# Mutating a minibinder against a FIST domain protein

The target is a FIST C-terminal domain-containing protein from Pseudomonadota.

Target sequence: MPRRCAAGDELSFIDTRVIFGGGLVRDAAVLLVASTERAFSLFKTQHFSPTETRLVVTDAVPEKRIVTEINGCPAAPEYARALGIDPSALSPDVFAAHPVVVRIGNSDFVRSIQRVNPDGSLSFFCAIDRGIVFRMARGEDILANLEATLASAAEAVGEVELILGCDCILRLLECRALNIIETVGARMATSRVIGFNTFGEQYRGMHINQTFTGIAFGGRVAAP

Starting binder: GIKIEVYPFPLDPDEDDDVDDDDLDAYLNKVFPDDDDDDENIRRVALLYKLRSGQALIKPLNN

The predicted pose of the binder on its target:
């Protein structure tokens, strides 16, 4: 069934196609076109940047998204060594704050670690394979990054009426690990953010650069 | 008012790379040809979301 977006109360048409997991699939994209007389501003934000530290996946079980060896060594100890911490200090909070980045084509993609396995391997949320060269990422404050983005949007359009956003589910997981879900949610609600969640959790290779990307619409009529 | 229209964006099954700006422009020019008939007060912006990769591209249409 089609579902109207109620933001601004002036949304006139949405013909929403139903996307069933696994069925439509690996080959789909959704194009949304917004038409308005209001001012709008575009934003894309990412709070991680790659560093020069390289972590080569030398052995893996790709079908399980498990990296077993990095740089010829057991994966978890080697990841910990790259961070300069003891392997026993590895935790979901460390993984959320220190993802790795891989370059695919001309774009950088974050690959986030889910957990350390008992055998010293690392499970990932997303696709990995032998021969991938990760780069350790350095993170910035996700709340500060979000606030700066939303503030800049408000300056560009005045009073924000609506934000259409694409938010990676891995940002939600990071926010949970940092215990800031409610704070981030409240800030997004203040700016009337609505958005797409990730549709790609069921697909290998699907994800996802831990970004927030969107369009902010203002209450002002756009200047000619 | 904000009018939102949703379209399927066809992907070439032989391509597994992210959509680039040229691919999006080509499709948008096909679906929304030159806008000399449009109300000059109406602005358009496209958001493409690729389900497989999580890629999001955003591009204004009325320049």
């Amino acid at each position: 069934m089609p579902r109207r977006c109620a933001a601004g109360d002036e949304l006139s048409f949405i013909d929403t196609r139903v996307i069933f997991g696994g069925g439509l699939v690996r080959d789909a994209a959704v194009l949304l076109v917004a038409s308005t007389e209001r001012a709008f501003s575009l934003f894309k934000t990412q709070h991680f940047s790659p560093t020069e530290t390289r972590l080569v996946v030398t052995d893996a079980v790709p079908e399980k998204r498990i990296v077993t060896e990095i740089n010829g060594c057991p994966a978890a100890p080697e990841y910990a060594r790259a961070l300069g911490i003891d392997p026993s200090a590895l935790s979901p909070d460390v993984f959320a704050a220190h993802p790795v980045v891989v370059r695919i084509g001309n774009s950088d993609f974050v690959r986030s670690i889910q957990r350390v396995n008992p055998d010293g391997s690392l499970s990932f949320f997303c696709a990995i394979d032998r021969g991938i060269v990760f780069r350790m990422a350095r993170g910035e404050d996700i709340l500060a990054n979000l606030e700066a983005t939303l503030a800049s949007a408000a300056e560009a359009v005045g009073e924000v009426e609506l934000i259409l956003g694409c938010d990676c589910i891995l940002r939600l997981l990071e926010c949970r690990a940092l215990n800031i879900i409610e704070t981030v949610g409240a800030r997004m609600a203040t700016s009337r953010v609505i958005g797409f969640n990730t549709f790609g959790e069921q697909y290998r290779g699907m994800h996802i650069n831990q970004t927030f990307t969107g369009i902010a619409f203002g209450g002002r009529v756009a200047a000619p | 008012g904000i009018k939102i229209e949703v379209y399927p964006f066809p992907l070439d099954p032989d391509e597994d790379d992210d959509v680039d700006d040229d691919d999006l422009d080509a499709y948008l020019n096909k679906v929304f040809p030159d806008d000399d008939d449009d109300d000059e007060n109406i602005r358009r912006v496209a958001l493409l979301y690729k389900l497989r990769s999580g890629q999001a591209l955003i591009k204004p249409l009325n320049n």

All structures and binding effects described here are predicted by computer rather than measured in a lab.

## Design 1: glutamate 5 to threonine, tyrosine 49 to phenylalanine

What comes of trimming side chains on the binder's first and second strands?

Prediction: Binding is about the same, so the starting design stays. Both positions keep their backbone hydrogen bonds, to target Val33 and Val30. Thr5 adds contact with target Arg4, and Phe49 touches target Phe196 as well as Thr198, without evident benefit.

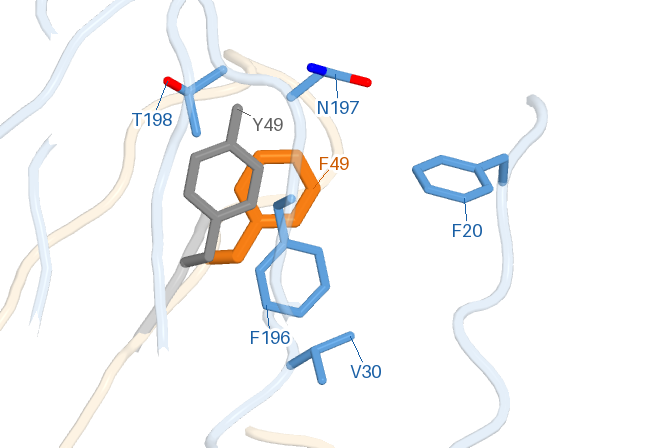
Tyrosine 49 (gray) to phenylalanine (orange), with target Val30, Phe196 and Thr198 in blue. Each close-up shows one of several predicted models, with close polar atoms joined by dashes; some don't hold up in repeat predictions, and the text doesn't count them.

## Design 2: lysine 3 to glutamate, proline 8 to threonine

How does the first strand take a charge reversal and the replacement of a proline?

Prediction: The pair boosts binding, making this the best design so far. Glu3 keeps lysine's backbone bond to target Ser35 and adds a salt bridge to target Arg4. Position 8 only grazes the target either way, but threonine generally suits strands better than proline. Nearby, binder Ile4 and Val6 gain packing, and Leu11 gains a backbone bond to target Asp27. Either mutation could be responsible.

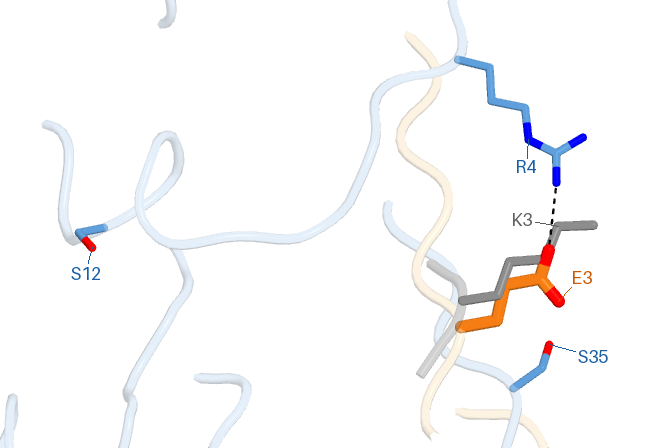
Lysine 3 to glutamate, with target Arg4 and Ser35.

## Design 3: leucine 47 to aspartate, isoleucine 58 to leucine

What do a charge on the second strand and a reshaped side chain on the third do?

Prediction: This design is far inferior by the score and is dropped. Leu47 normally rests against target Leu164, Cys166 and Phe196, and Ile58 against target Leu164, Gly214 and Ile215. The mutant cannot be placed reliably on the target. Burying aspartate's charge among hydrophobic residues is the likely problem, though neither mutation is tested alone.

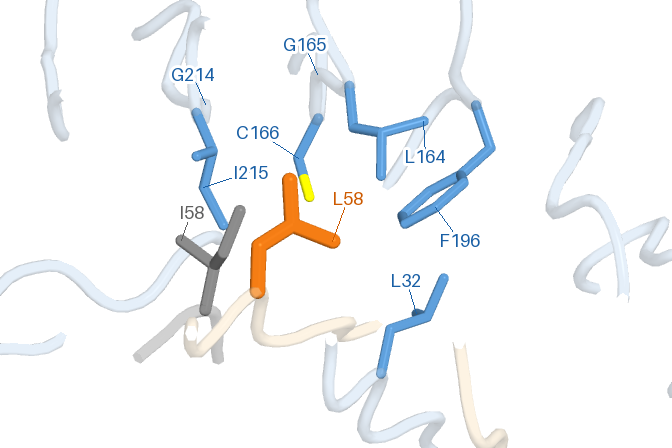
Isoleucine 58 to leucine, with target Leu164, Gly214 and Ile215.

## Design 4: glycine 1 to valine, arginine 52 to asparagine

What if the binder's tip grows and a loop loses its positive charge?

Prediction: Binding diminishes, and neither mutation is kept. Val1 preserves glycine's hydrogen bond to target Thr36. Asn52, however, loses arginine's backbone bond to target Arg26 and only brushes that loop, while binder Gln55 loses its bond to target Phe125. A looser binder loop may explain the decline.

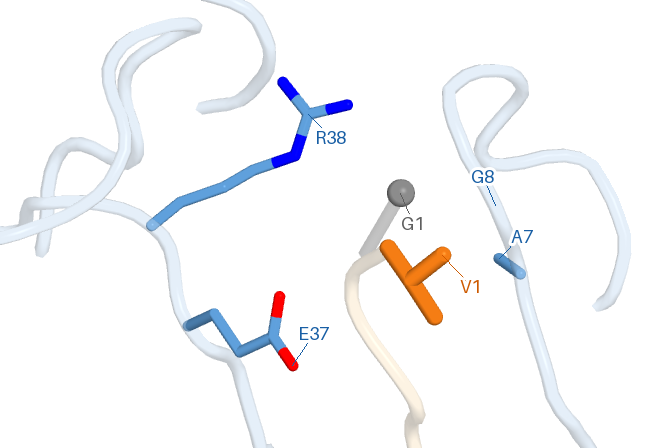
Glycine 1 to valine, with target Glu37 and Arg38.

## Design 5: phenylalanine 9 to leucine, asparagine 41 to phenylalanine

What happens when the first strand loses an aromatic ring and a loop gains one?

Prediction: The pair sharply diminishes binding and is discarded. Leu9 still bonds to target Ala29 and touches target Leu31. Phe41 reaches target Ala223, whereas asparagine makes little contact. Binder Asp18 loses its salt bridge to target Arg65, and packing shifts elsewhere, but the contacts do not clearly explain so large a fall.

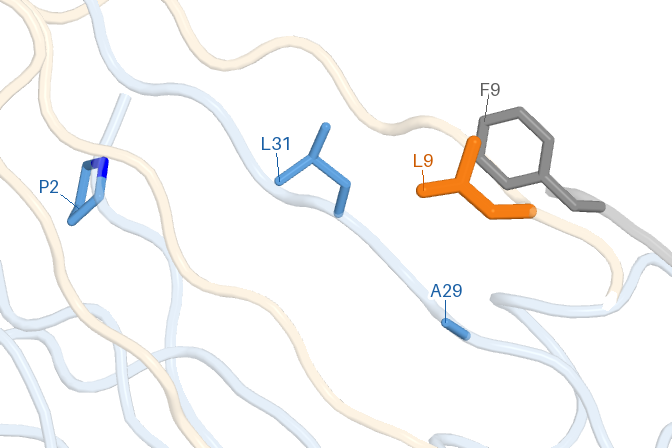
Phenylalanine 9 to leucine, with target Ala29 and Leu31.

## Design 6: glycine 1 to histidine, tyrosine 49 to leucine

Does it matter if the tip gains a ring and the second strand loses one?

Prediction: The result is roughly level by the score, so Design 2 remains the best design so far. His1 keeps the bond to target Thr36. Leu49 gives up tyrosine's contacts with target Asn197 and Thr198 but retains those with Val30 and Phe196. Together with Design 1, this suggests the tyrosine hydroxyl is dispensable.

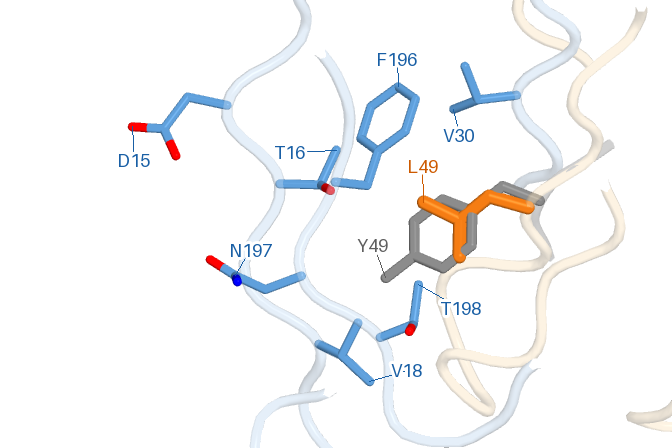
Tyrosine 49 to leucine, with target Val30, Phe196, Asn197 and Thr198.

## Design 7: glutamate 3 to leucine, phenylalanine 9 to glutamine

What if one end of the first strand turns greasier and the other more polar?

Prediction: Binding hardly changes, and Design 2 stays. Leu3 loses the salt bridge to target Arg4, and Gln9 loses packing against target Leu31, which binder Val31 now touches. Both keep their backbone bonds, so strand pairing may matter more here than these side-chain contacts.

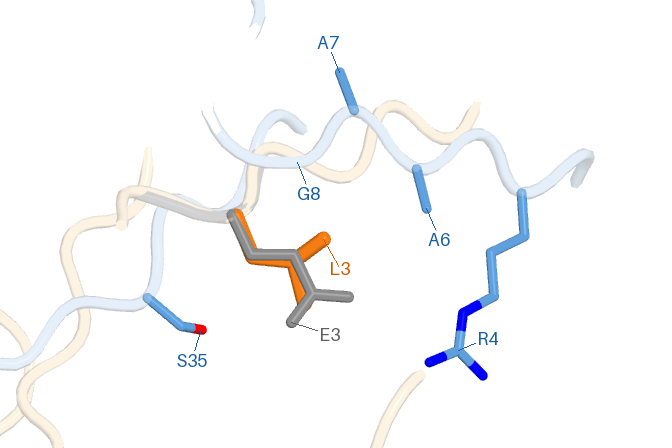
Glutamate 3 to leucine, with target Arg4 and Ser35.

## Design 8: leucine 47 to methionine, leucine 51 to tyrosine

How do longer side chains fare in the second strand and the following loop?

Prediction: They roughly tie with Design 2 by the score and are not carried forward. Met47 keeps leucine's contacts and adds target Gly165 and Gly195, suggesting this patch accepts another nonpolar residue. Tyr51 trades target Val18 for Thr16, Arg26 and Ala28. Touching more residues brings no clear gain.

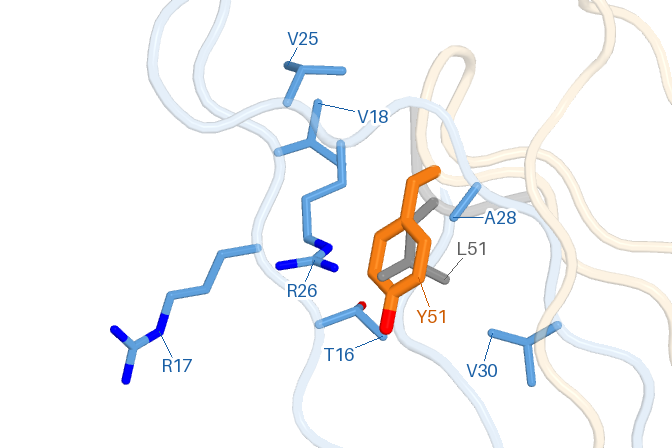
Leucine 51 to tyrosine, with target Thr16, Arg26, Ala28 and Val30.

## Design 9: aspartate 18 to glutamate, asparagine 63 to arginine

What follows from lengthening an acidic loop residue and making the tail more positive?

Prediction: Binding is essentially unchanged, leaving Design 2 in place. Either acid at position 18 forms a salt bridge with target Arg65, and neither residue at position 63 has a lasting contact with the target.

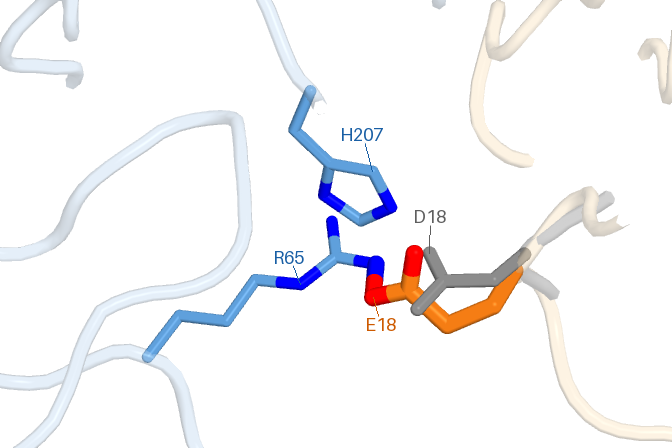
Aspartate 18 to glutamate, with target Arg65 and His207.

## Design 10: isoleucine 4 to phenylalanine, leucine 51 to valine

What about more hydrophobic bulk on the first strand and less in a loop?

Prediction: This design is superior by the score and becomes the best design so far. Phe4 keeps isoleucine's contacts with target Leu32 and Ala34 and extends to Leu162 and Ile194. Val51 shifts its packing from target Val18 and Val30 to Arg26 and Ala28, keeping its backbone bond. The ring plausibly fills a hydrophobic space more completely, although valine may also contribute.

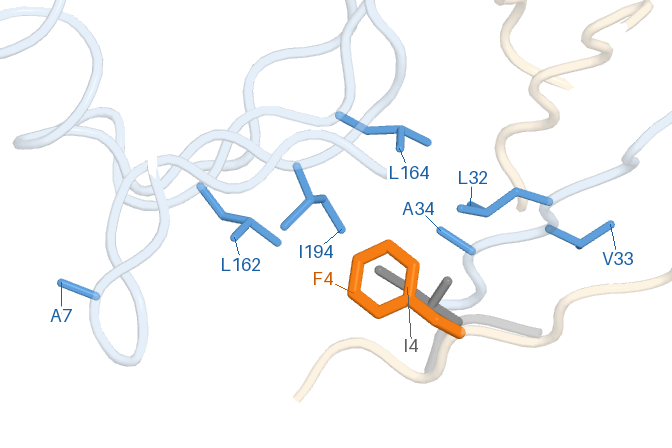
Isoleucine 4 to phenylalanine, with target Leu32, Ala34, Leu162 and Ile194.

## Design 11: glutamate 5 to arginine, tyrosine 7 to phenylalanine, proline 60 to glutamate

How do two first-strand mutations combine with a new acid on the third strand?

Prediction: Together they diminish binding, so Design 10 stays. Arg5 and Phe7 preserve the old contacts with target Val33 and Leu31. Glu60 still touches target Phe40 but loses proline's contact with Ile215, and binder Ile58 parts from target Leu164. A charge may be poorly suited to this nonpolar surface.

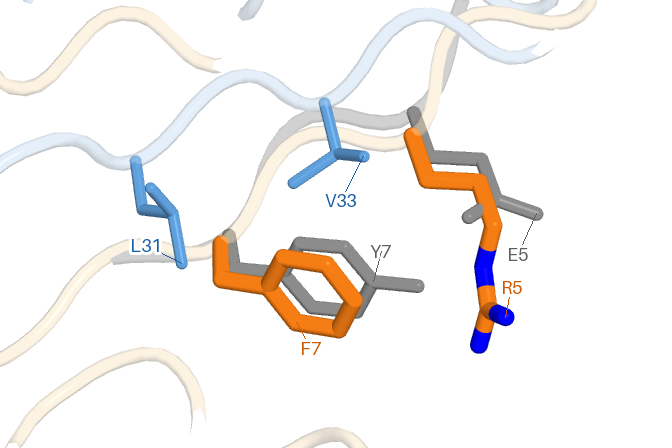
Tyrosine 7 to phenylalanine and glutamate 5 to arginine, with target Leu31 and Val33.

## Design 12: asparagine 41 to lysine, arginine 43 to lysine

What do two lysines do where a loop enters the second strand?

Prediction: By the score, the pair is inferior and is set aside. Lys41, like asparagine, only skims the target. Lys43 keeps the backbone bond to target Thr36 and contact with Phe40, but loses arginine's hydrogen bond to target Arg38 and contact with Ala222. Binder Arg44 also loses its bond to target Ser35. These small losses may add up.

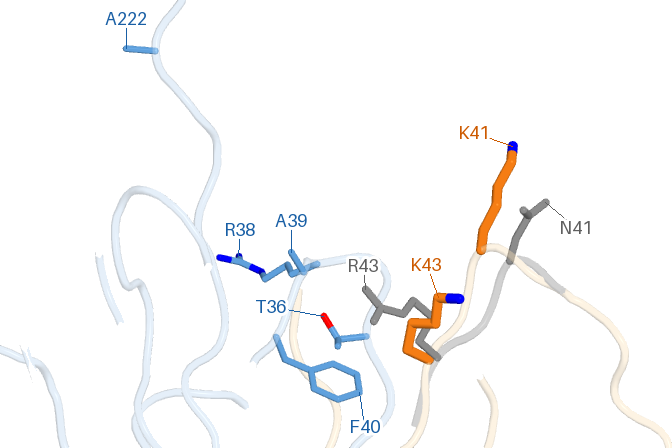
Arginine 43 to lysine and asparagine 41 to lysine, with target Thr36, Arg38, Phe40 and Ala222.

## Design 13: glutamate 40 to proline, proline 60 to glutamate

What if a loop glutamate and the third strand's proline trade places?

Prediction: The exchange diminishes binding, and Design 10 holds. Binder position 40 makes no stable target contact in either form. As in Design 11, Glu60 loses target Ile215 and binder Ile58 loses target Leu164. The repetition points toward position 60, though its mutation never appears alone.

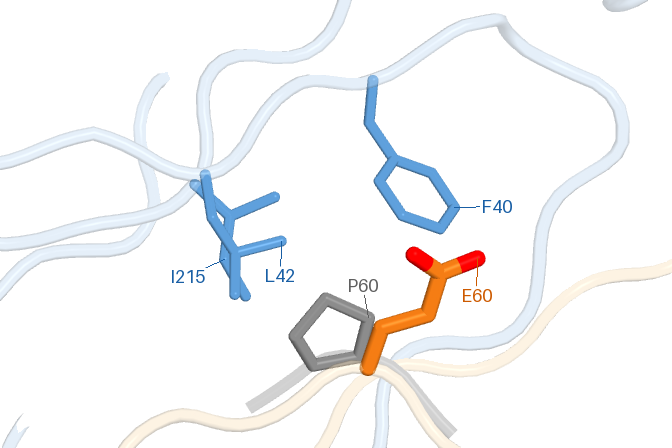
Proline 60 to glutamate, with target Phe40, Leu42 and Ile215.

## Design 14: glutamate 3 to lysine, aspartate 18 to valine, arginine 43 to lysine

How do lysines on two strands combine with a nonpolar loop residue?

Prediction: The design is comparable by the score, so none of these mutations is kept. Glu3 already lacks its salt bridge in Design 10, and Lys3 preserves the backbone bond. Val18 loses the salt bridge to target Arg65 but still touches His207. Lys43 sheds the same contacts as in Design 12, so those losses are either minor or offset here.

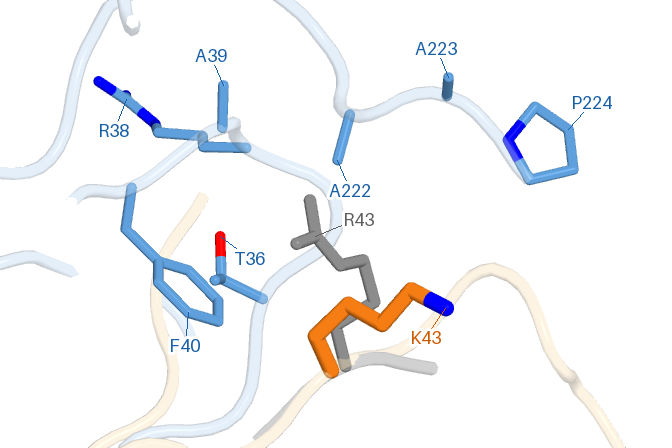
Arginine 43 to lysine, with target Thr36, Arg38, Phe40 and Ala222.

## Design 15: aspartate 18 to isoleucine, valine 19 to proline, asparagine 41 to lysine

What happens when one loop becomes greasier and stiffer while another gains a charge?

Prediction: The combination boosts binding, and all three mutations are kept. Ile18 replaces the salt bridge with packing against target Arg65 and still touches His207. Pro19 retains valine's backbone bond to target Gln202 but loses the one to His207. Lys41 now rests against target Glu37. Isoleucine may suit the nonpolar stem of Arg65 while proline steadies the loop, but no single mutation can be credited.

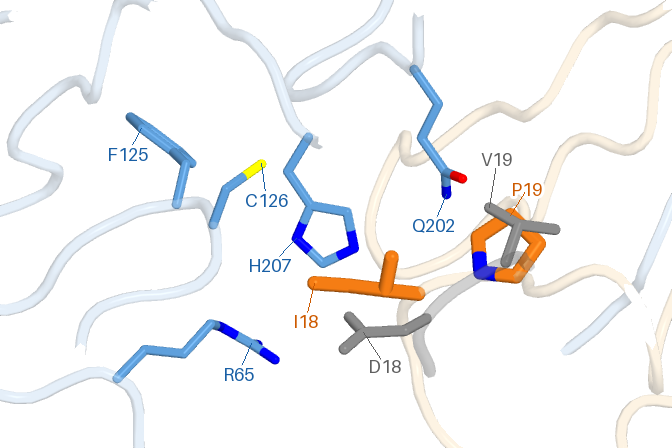
Aspartate 18 to isoleucine and valine 19 to proline, with target Arg65, Gln202 and His207.

## The resulting binder

Design 15 is the best overall and is far superior to the start by the score. It carries the mutations of Designs 2, 10 and 15.

Final sequence: GIEFEVYTFPLDPDEDDIPDDDDLDAYLNKVFPDDDDDDEKIRRVALLYKVRSGQALIKPLNN

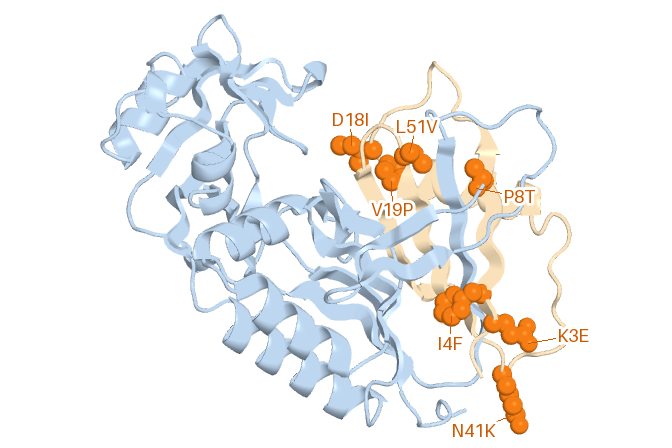
The final complex, with the target pale blue, the binder pale orange and side chains that differ from the start as orange spheres.

## What this target wants from a binder

The predictions favor backbone pairing along both sides of the target strand running from Ala28 to Thr36. Binder positions 3, 5, 7 and 9 line one side, and 43, 45, 47, 49 and 51 the other. Several tolerate different side chains, including 3, 49 and 51.

They also favor hydrophobic packing around that framework: phenylalanine at binder position 4, leucine or methionine at 47, isoleucine at 58 and proline at 60. Beside target Arg65 and His207, the best design uses Ile18 and Pro19, and a salt bridge appears unnecessary.

Because the mutations come in groups, the cautions are inferences. The predictions argue most strongly against acidic residues at binder positions 47 and 60, which face nonpolar target surfaces, and more tentatively against phenylalanine at 41 and asparagine at 52.